# Shaping a nanobody against UAS_00850

The target is the Enterococcus UPF0223 protein UAS_00850: MQEYQYPLDLDWSTSEMVVVMKMWEVLEAANEEGVQVADFLQAYQKFKEVVPAIGEERRLGREFEKSSGYSLYHTVKAVKEQGTGRFKMGGETKKGRKK

The starting binder is a 126-residue nanobody: QVQLVESGGGLVQAGGSLRLSCAVSGRTSDTLQMGWFRQAPGKEREFVATIFVEYRISLYADSVKGRFTISRDTAKNMVFLQMNSLKIEDTALYYCAVNKRDSEYSVSNFLAYDYWGQGTQVTVSS

Predicted structure:
Amino acid sequence: MQEYQYPLDLDWSTSEMVVVMKMWEVLEAANEEGVQVADFLQAYQKFKEVVPAIGEERRLGREFEKSSGYSLYHTVKAVKEQGTGRFKMGGETKKGRKK
Amino acid sequence: QVQLVESGGGLVQAGGSLRLSCAVSGRTSDTLQMGWFRQAPGKEREFVATIFVEYRISLYADSVKGRFTISRDTAKNMVFLQMNSLKIEDTALYYCAVNKRDSEYSVSNFLAYDYWGQGTQVTVSS
Repeated sequence: MQEYQYPLDLDWSTSEMVVVMKMWEVLEAANEEGVQVADFLQAYQKFKEVVPAIGEERRLGREFEKSSGYSLYHTVKAVKEQGTGRFKMGGETKKGRKK
Repeated sequence: QVQLVESGGGLVQAGGSLRLSCAVSGRTSDTLQMGWFRQAPGKEREFVATIFVEYRISLYADSVKGRFTISRDTAKNMVFLQMNSLKIEDTALYYCAVNKRDSEYSVSNFLAYDYWGQGTQVTVSS
């Protein structure tokens, strides 16, 4: 059972923690088995509400990358470029019907 | 509605180890997180560790990081605190706590937790 070290801040409330943990979960999925673009972008939008400052987002993303090897920045960019369907980082992904 | 019973406290020499247990009973299905706090005489209740039920993720106060480990046994509905390399300043009454509601308080604030046990005393001697 492999655990990644999630960057988390003790100053966050329980709901903020859950939002940020969901961001890390979908980031992992995007880099491993794949994730629906809509689910990823929803998680990212909520994450930005907890972490609105770009500098803090970059710091947390680099911290996560040190432990996981997965880049928040590059994954977000790639998911947005695809726009719809199912996304997996590093693969040629064809749009799938979601239903 | 939730009851918490701590055990495993006692007297231990500095550098030693103890494992605290917390038996959790009652309506536990909507538990968000479980944690440990401690209170030394004349001091305020202090955050020690918390674990999120849905995720296998634990957080620690800086003063115990690397020495203490929080864990759960989901089948037995128990929470543990493994305390290694104990120091005299770890002497305190240790409380198990459960949070079932979302609040505006940070997870390290004792006001974020709904249910508490009566505590178990840990005393570290030189």

The site on the target combines a loop, including Tyr6, Leu8 and Leu10 through Ser13, with a helix running from Thr14 past Met17 and Met21 to Glu25. Initially, the binder's CDR2 lies against the methionines and leucines, its framework Phe47 touches Leu10, and CDR1 and CDR3 supply hydrogen bonds between Leu10 and Ser15.

Numbering is sequential along each chain, with no antibody scheme. Each trial makes replacements in the binder and compares the result with the parent, the best design so far. All structures, and all gains, losses and ties, are computed estimates rather than measurements.

## Trial 1

L32K + Y55T + S106N is predicted to undermine the interaction. In CDR1, Lys32 barely reaches the target's Thr14, which leucine packed against. Thr55 still meets the target's Met21, and Asn106 its Asp11. The unchanged binder residue Asp102 also loses its hydrogen bonds to Ser15, so the cost may be partly indirect. The parent stays.

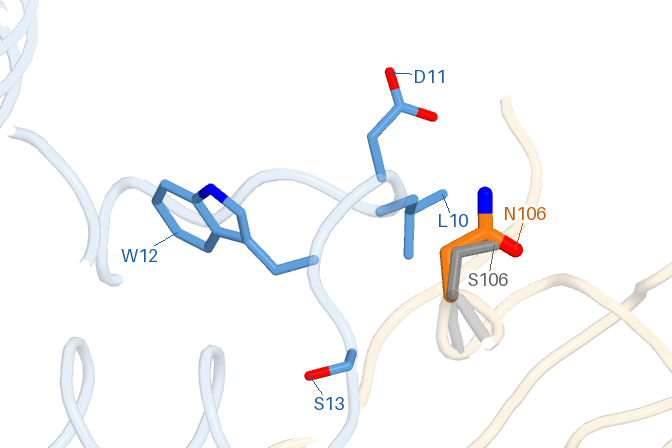
S106N near target Leu10 through Ser13, with the old side chain gray, the new one orange and target residues blue. Here and below, any dashes link polar atoms that lie close in one sampled model; a bond that most other predictions lack is treated as absent in the text.

## Trial 2

Given Y55W + L59E + Y105L, predicted binding stays about level. In CDR2, the larger Trp55 extends from the target's Met21 to Lys22 and Glu25, while Glu59 gives up leucine's contact with Met17. Position 105 remains marginal. Wider helix coverage may offset putting a charge on a hydrophobic patch. Nothing is carried forward.

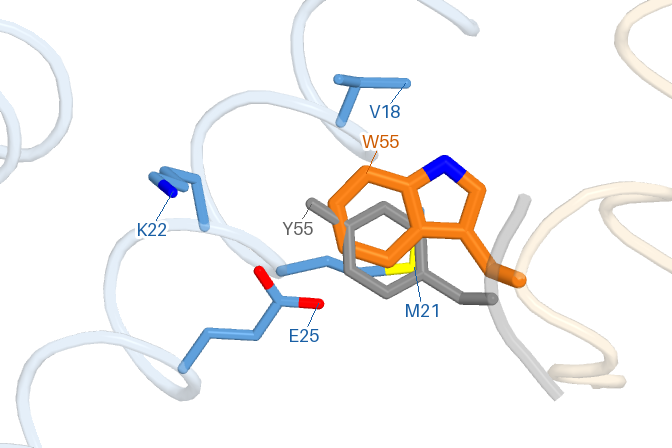
Y55W beside target Val18, Met21, Lys22 and Glu25.

## Trial 3

The R56G + K100L variant's predicted affinity roughly matches the parent's. The binder's Arg56 only grazed the target's Glu3, and Gly56 has no steady contact. Neither residue at CDR3 position 100 has one either. These side chains appear to contribute little, and the parent stays.

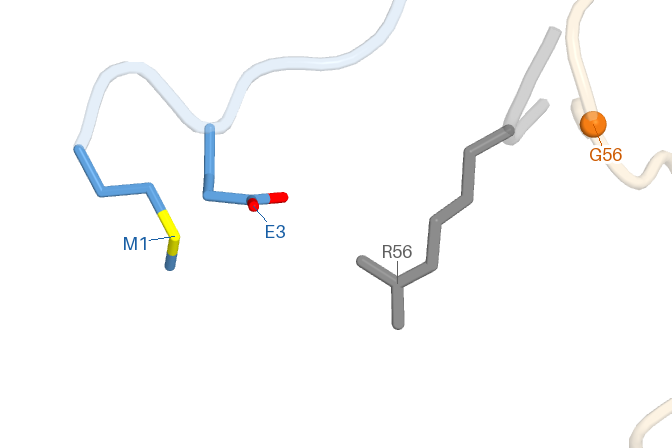
R56G with target Met1 and Glu3.

## Trial 4

For Q33H + R56N + N99S, the affinity forecast is essentially flat. The binder's His33 keeps glutamine's hydrogen bond to the target's Thr14 and adds packing, while the shorter Ser99 loses asparagine's bond to that residue. Asn56 makes no lasting contact. This may be an even trade, and it is not kept.

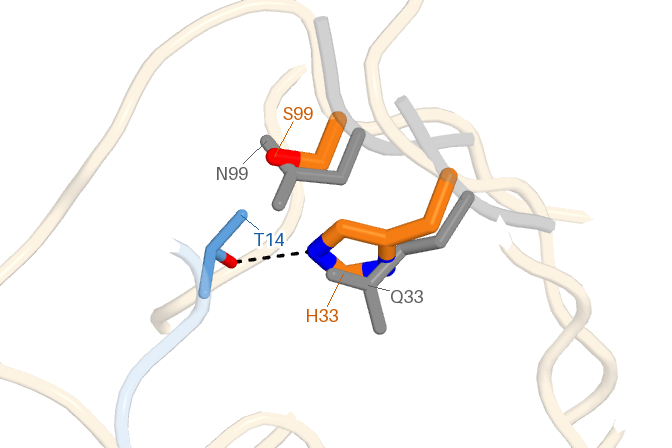
Q33H and N99S around target Thr14.

## Trial 5

The prediction for L59F + D102T + Y105Q + V107L is reduced binding. The variant has no reliable pose, so its contacts cannot be read. In the parent, Leu59 and Val107 both pack against the target's Leu10 and Met17, and Asp102 hydrogen-bonds to Ser15. Enlarging both hydrophobic residues might crowd that patch. The parent stays.

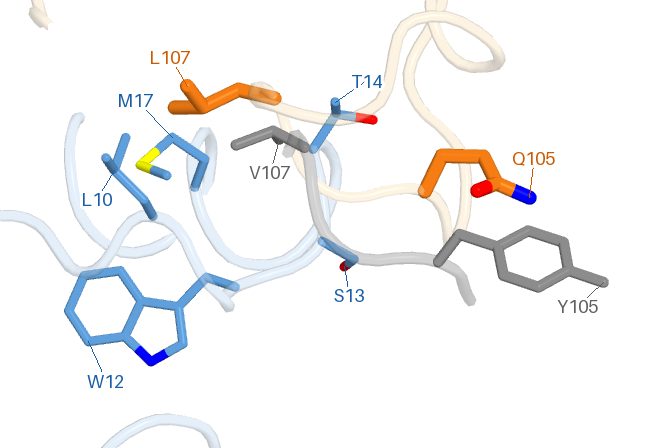
V107L and Y105Q with target Leu10, Trp12, Ser13, Thr14 and Met17.

## Trial 6

With Y55W + D102P + Y105H in place, the target is predicted to be engaged better than by the parent. Where tyrosine packed only on the target's Met21, Trp55 also covers Val18, Lys22 and Glu25. It hydrogen-bonds to Glu25 too, as its indole NH allows.

CDR3 changes its grip. Pro102 rests on the target's Ser15 without aspartate's hydrogen bonds, His105 forms a backbone-to-backbone bond with Thr14, and the backbone of Ser103 bonds to Ser13 and Thr14. Binder residues 32, 33 and 99 lose their hold on Thr14, and Glu54 ends up near the like-charged Glu25.

Trp55 brought no net gain in trial 2, so its companions probably matter. This variant becomes the parent.

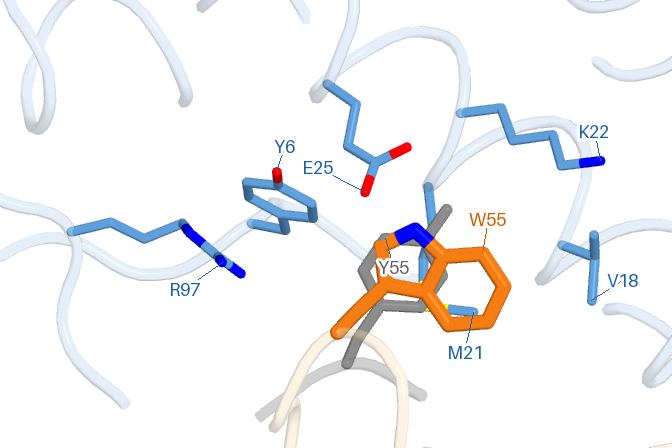
Y55W with target Tyr6, Val18, Met21, Lys22, Glu25 and Arg97.

## Trial 7

R101E + S103T + V107P leaves the modelled interaction about as strong as before. Position 101 barely meets the target with either charge. Thr103 keeps serine's bonding to the target's Thr14 and Ser15 but drops Ser13. Pro107 retains valine's packing on Thr14 and Met17 and releases Leu10, whose backbone now bonds to the binder's Ser106. The parent stays.

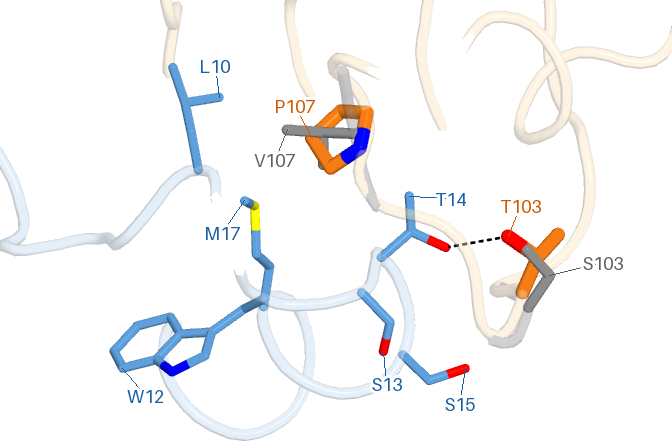
S103T and V107P with target Leu10, Trp12 through Ser15, and Met17.

## Trial 8

Given L32M + P102S + H105N, predicted binding drops. Met32 packs on the target's Thr14 instead of Val18, and Ser102 still touches Ser15. Asn105 loses histidine's backbone bond to Thr14, and Ser103 loses bonds too, while the binder's Gln33 and Asn99 regain theirs. CDR3 seems to slip toward its starting arrangement, perhaps because serine is more flexible than proline. The replacements are dropped.

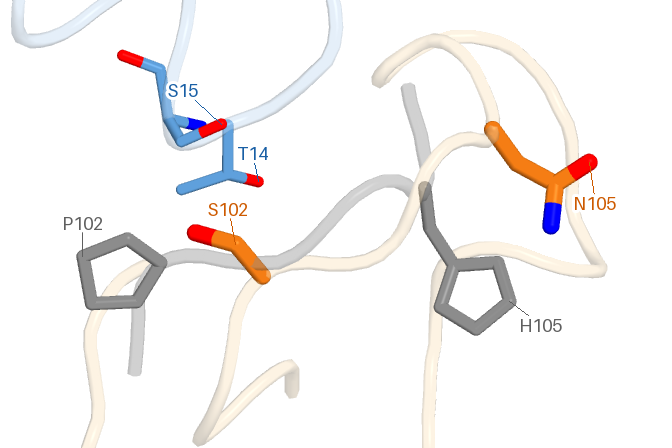
H105N and P102S beside target Thr14 and Ser15.

## Trial 9

The I57T + V107P variant's predicted affinity rises above the parent's. The smaller Thr57 keeps isoleucine's contact with the target's Tyr6 but trades Met21 for Leu8. Nearby, the binder's Phe52 gains Leu8 and the backbone of Ser58 bonds to Gln5, suggesting that CDR2 settles closer to the target's loop.

Pro107 behaves as in trial 7, where the result was a tie. That hints at a role for Thr57 without isolating it. Both replacements are carried forward.

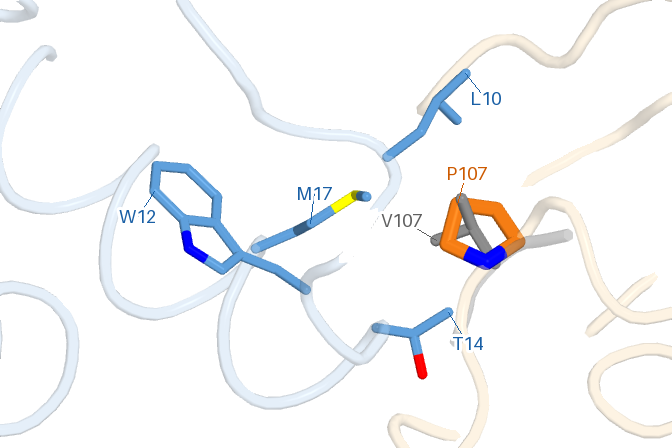
V107P with target Leu10, Trp12, Thr14 and Met17.

## Trial 10

For E54R + S103T + E104D + S106P, the affinity forecast points up. Arg54 turns a likely repulsion from the target's Glu25 into a salt bridge, the clearest chemical explanation. Thr103 gives up serine's bond to Ser13 but adds one to Thr14, and position 104 remains peripheral. Pro106 loses serine's bond to the Leu10 backbone, though it may stiffen CDR3, where Pro102 now reaches Val18. All four pass into the new parent.

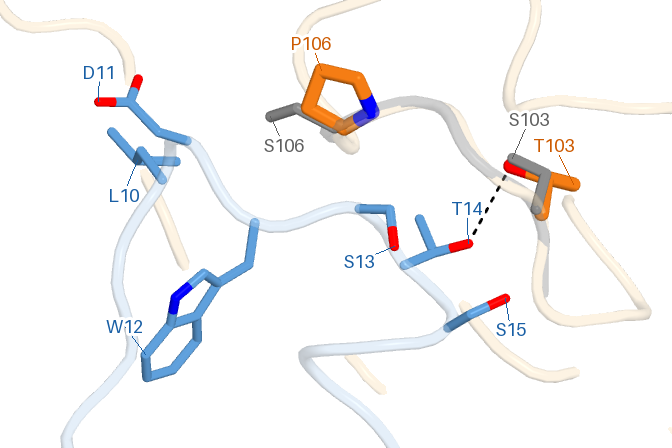
S103T and S106P along target Leu10 through Ser15.

## Trial 11

The prediction for R54G + S58E + P107Q is sharply reduced binding. Gly54 forfeits the salt bridge to the target's Glu25, and the binder's Trp55 and Pro102 both lose Val18. Glu58 keeps the backbone bond to Gln5 and adds packing. Gln107 gains backbone bonds to Leu10 and Trp12, which proline, lacking an NH, did not make. These additions apparently cannot make up for a looser hold on the helix. The parent stays.

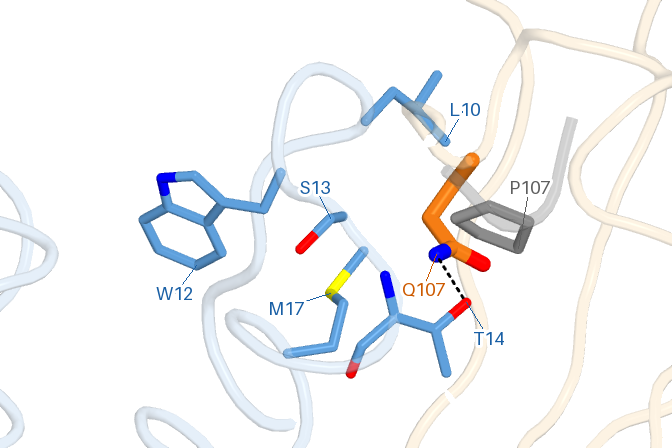
P107Q with target Leu10, Trp12, Ser13, Thr14 and Met17.

## Trial 12

With F52G + R54H + P102D in place, the target is predicted to be engaged far worse than by the parent. No trustworthy pose emerges, so any explanation is tentative. Glycine removes the ring that spanned the target's Leu8, Met17 and Met21. Histidine, usually uncharged, is a poor substitute for arginine opposite Glu25, and Asp102 brings charge to where proline met Val18. None is kept.

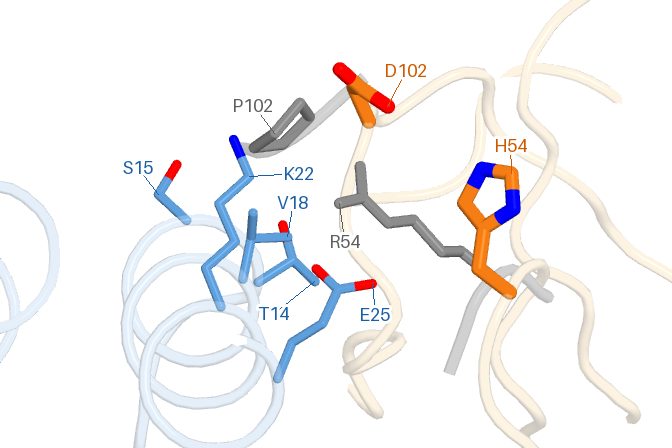
P102D and R54H, laid onto the parent's pose, with target Thr14, Ser15, Val18, Lys22 and Glu25.

## Trial 13

S58D + L59V + P102H + D104L is predicted to undermine the interaction severely, and the binder's placement is uncertain. Valine may be too short to cover the target's Leu8, Leu10 and Met17 as Leu59 did, and His102 removes the proline resting on Ser15 and Val18. Ser58 bonded through its backbone and Asp104 hardly touched the target, making those replacements less obvious suspects. The parent stays.

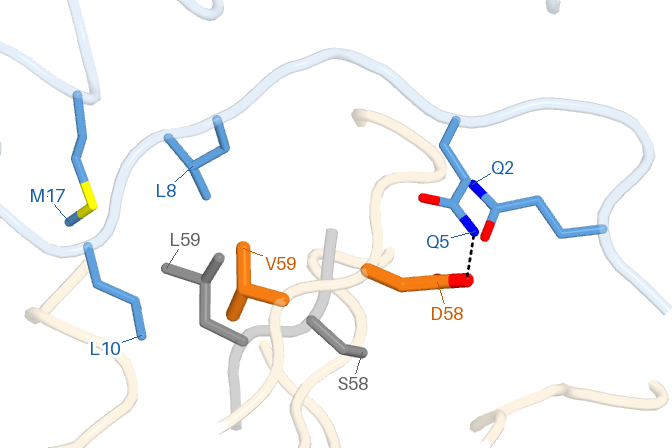
L59V and S58D with target Gln2, Gln5, Leu8, Leu10 and Met17.

## Trial 14

Given R54E + N99L, predicted binding drops steeply. Glu54 swaps the salt bridge for a like-charge encounter with the target's Glu25. Leu99 packs on Thr14, which asparagine only brushed. Together with trials 10 and 11, this suggests that positive charge at binder position 54 matters, though Leu99 could share the cost. Neither replacement is kept.

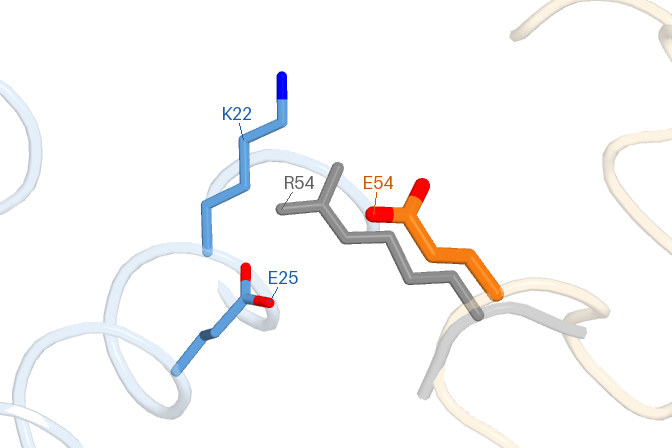
R54E near target Lys22 and Glu25.

## Trial 15

The T57L + T103H + H105Q variant's predicted affinity sinks far below the parent's. His103 keeps backbone bonds to the target's Ser15 but loses threonine's bonds to Thr14, while Gln105 preserves its own backbone link there. Leu57 still packs on Leu8, but the binder's Ser58 lets go of Gln5, Pro102 of Val18, and Pro107 of Thr14. Extra bulk may be unseating both CDRs. The parent stays.

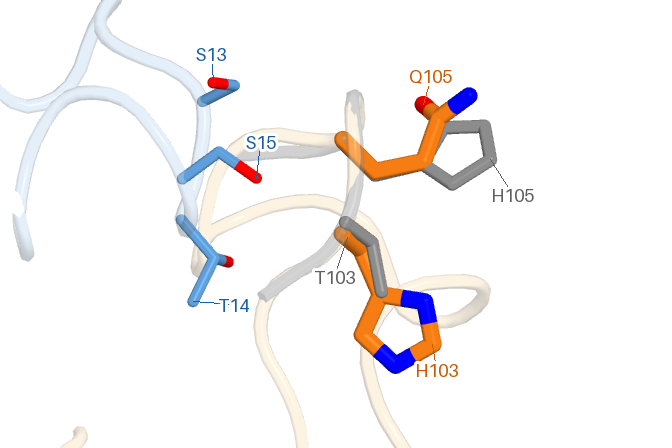
T103H and H105Q beside target Ser13, Thr14 and Ser15.

## Trial 16

For L32F + R56G + L111R, the affinity forecast points up. Phe32 spans the target's Thr14 and Val18, where leucine reached only Val18, and the binder's Phe52 also gains Thr14. Gly56 removes an arginine that barely touched the target, and position 111 has no steady contact before or after. The broader ring is the likeliest contributor, even though Arg54 now sits near the like-charged Lys22. This variant becomes the parent.

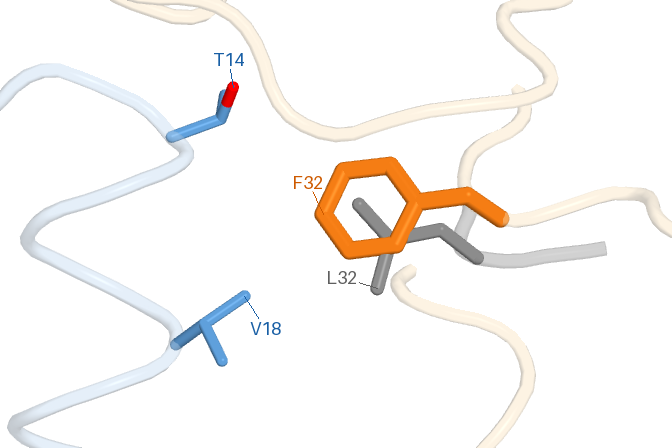
L32F with target Thr14 and Val18.

## Trial 17

The prediction for I51L + T103I + P107A is greatly reduced binding. Position 51 makes no lasting contact either way. Ile103 keeps backbone bonds to the target's Thr14 and Ser15 but has no hydroxyl for the side-chain bond to Thr14. Ala107 holds Met17 and loses Thr14. These modest contact changes do not fully explain so large a fall, and lost loop rigidity may contribute. The parent stays.

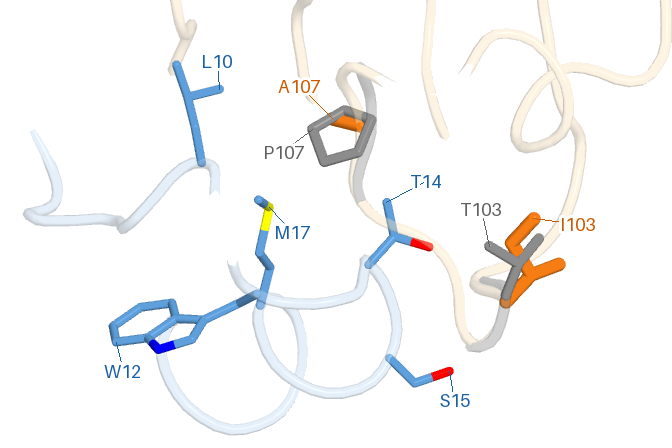
T103I and P107A with target Leu10, Trp12, Thr14, Ser15 and Met17.

## Trial 18

With F52D + T57P + L59G + P102A in place, the target is predicted to be engaged far worse than by the parent, with no dependable pose. Asp52 and Gly59 strip away the binder's main cover for the target's Leu8 and Met17. Pro57 may distort CDR2 at a position with little direct contact, and Ala102 frees the backbone beside Ser15 and Val18. None is kept.

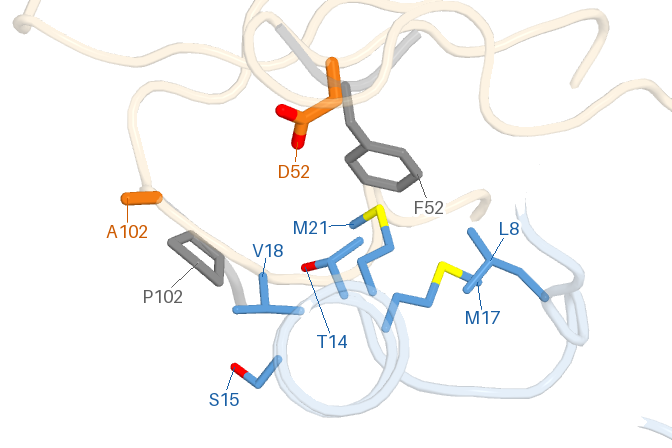
F52D and P102A, laid onto the parent's pose, with target Leu8, Thr14, Ser15, Met17, Val18 and Met21.

## What this target wants

The best design comes from trial 16 and accumulates the replacements of trials 6, 9, 10 and 16. It is predicted to bind far better than the start, with a confidently modelled interface.

Its sequence is: QVQLVESGGGLVQAGGSLRLSCAVSGRTSDTFQMGWFRQAPGKEREFVATIFVRWGTSLYADSVKGRFTISRDTAKNMVFLQMNSLKIEDTALYYCAVNKRPTDHPPSNFRAYDYWGQGTQVTVSS

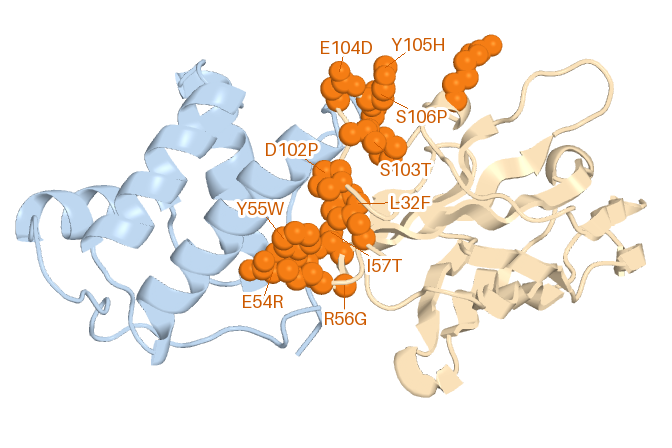
The whole final complex, with the target pale blue, the binder pale orange and side chains that differ from the start as orange spheres.

The predictions favor hydrophobic cover over the target's Leu8, Leu10, Met17 and Met21, supplied by the binder's Phe47, Phe52 and Leu59. Along the helix, they favor broad aromatic rings, with Phe32 over Thr14 and Val18 and Trp55 reaching from Val18 to Glu25. Opposite the target's Glu25, they favor a positive charge, Arg54.

In CDR3, the preference appears to be a firm loop that presents its backbone to the target's Thr14 and Ser15. Pro102 and Pro107 provide packing, position 103 suits a small hydroxyl-bearing side chain, and His105 adds a backbone bond. Binder positions 56, 100 and 101 seem tolerant.

Because replacements always come in groups, each preference is an inference. On that basis, the predictions argue against losing the positive charge at 54, shrinking Phe52 or Leu59, putting bulk at 103, or giving up the prolines at 102 and 107.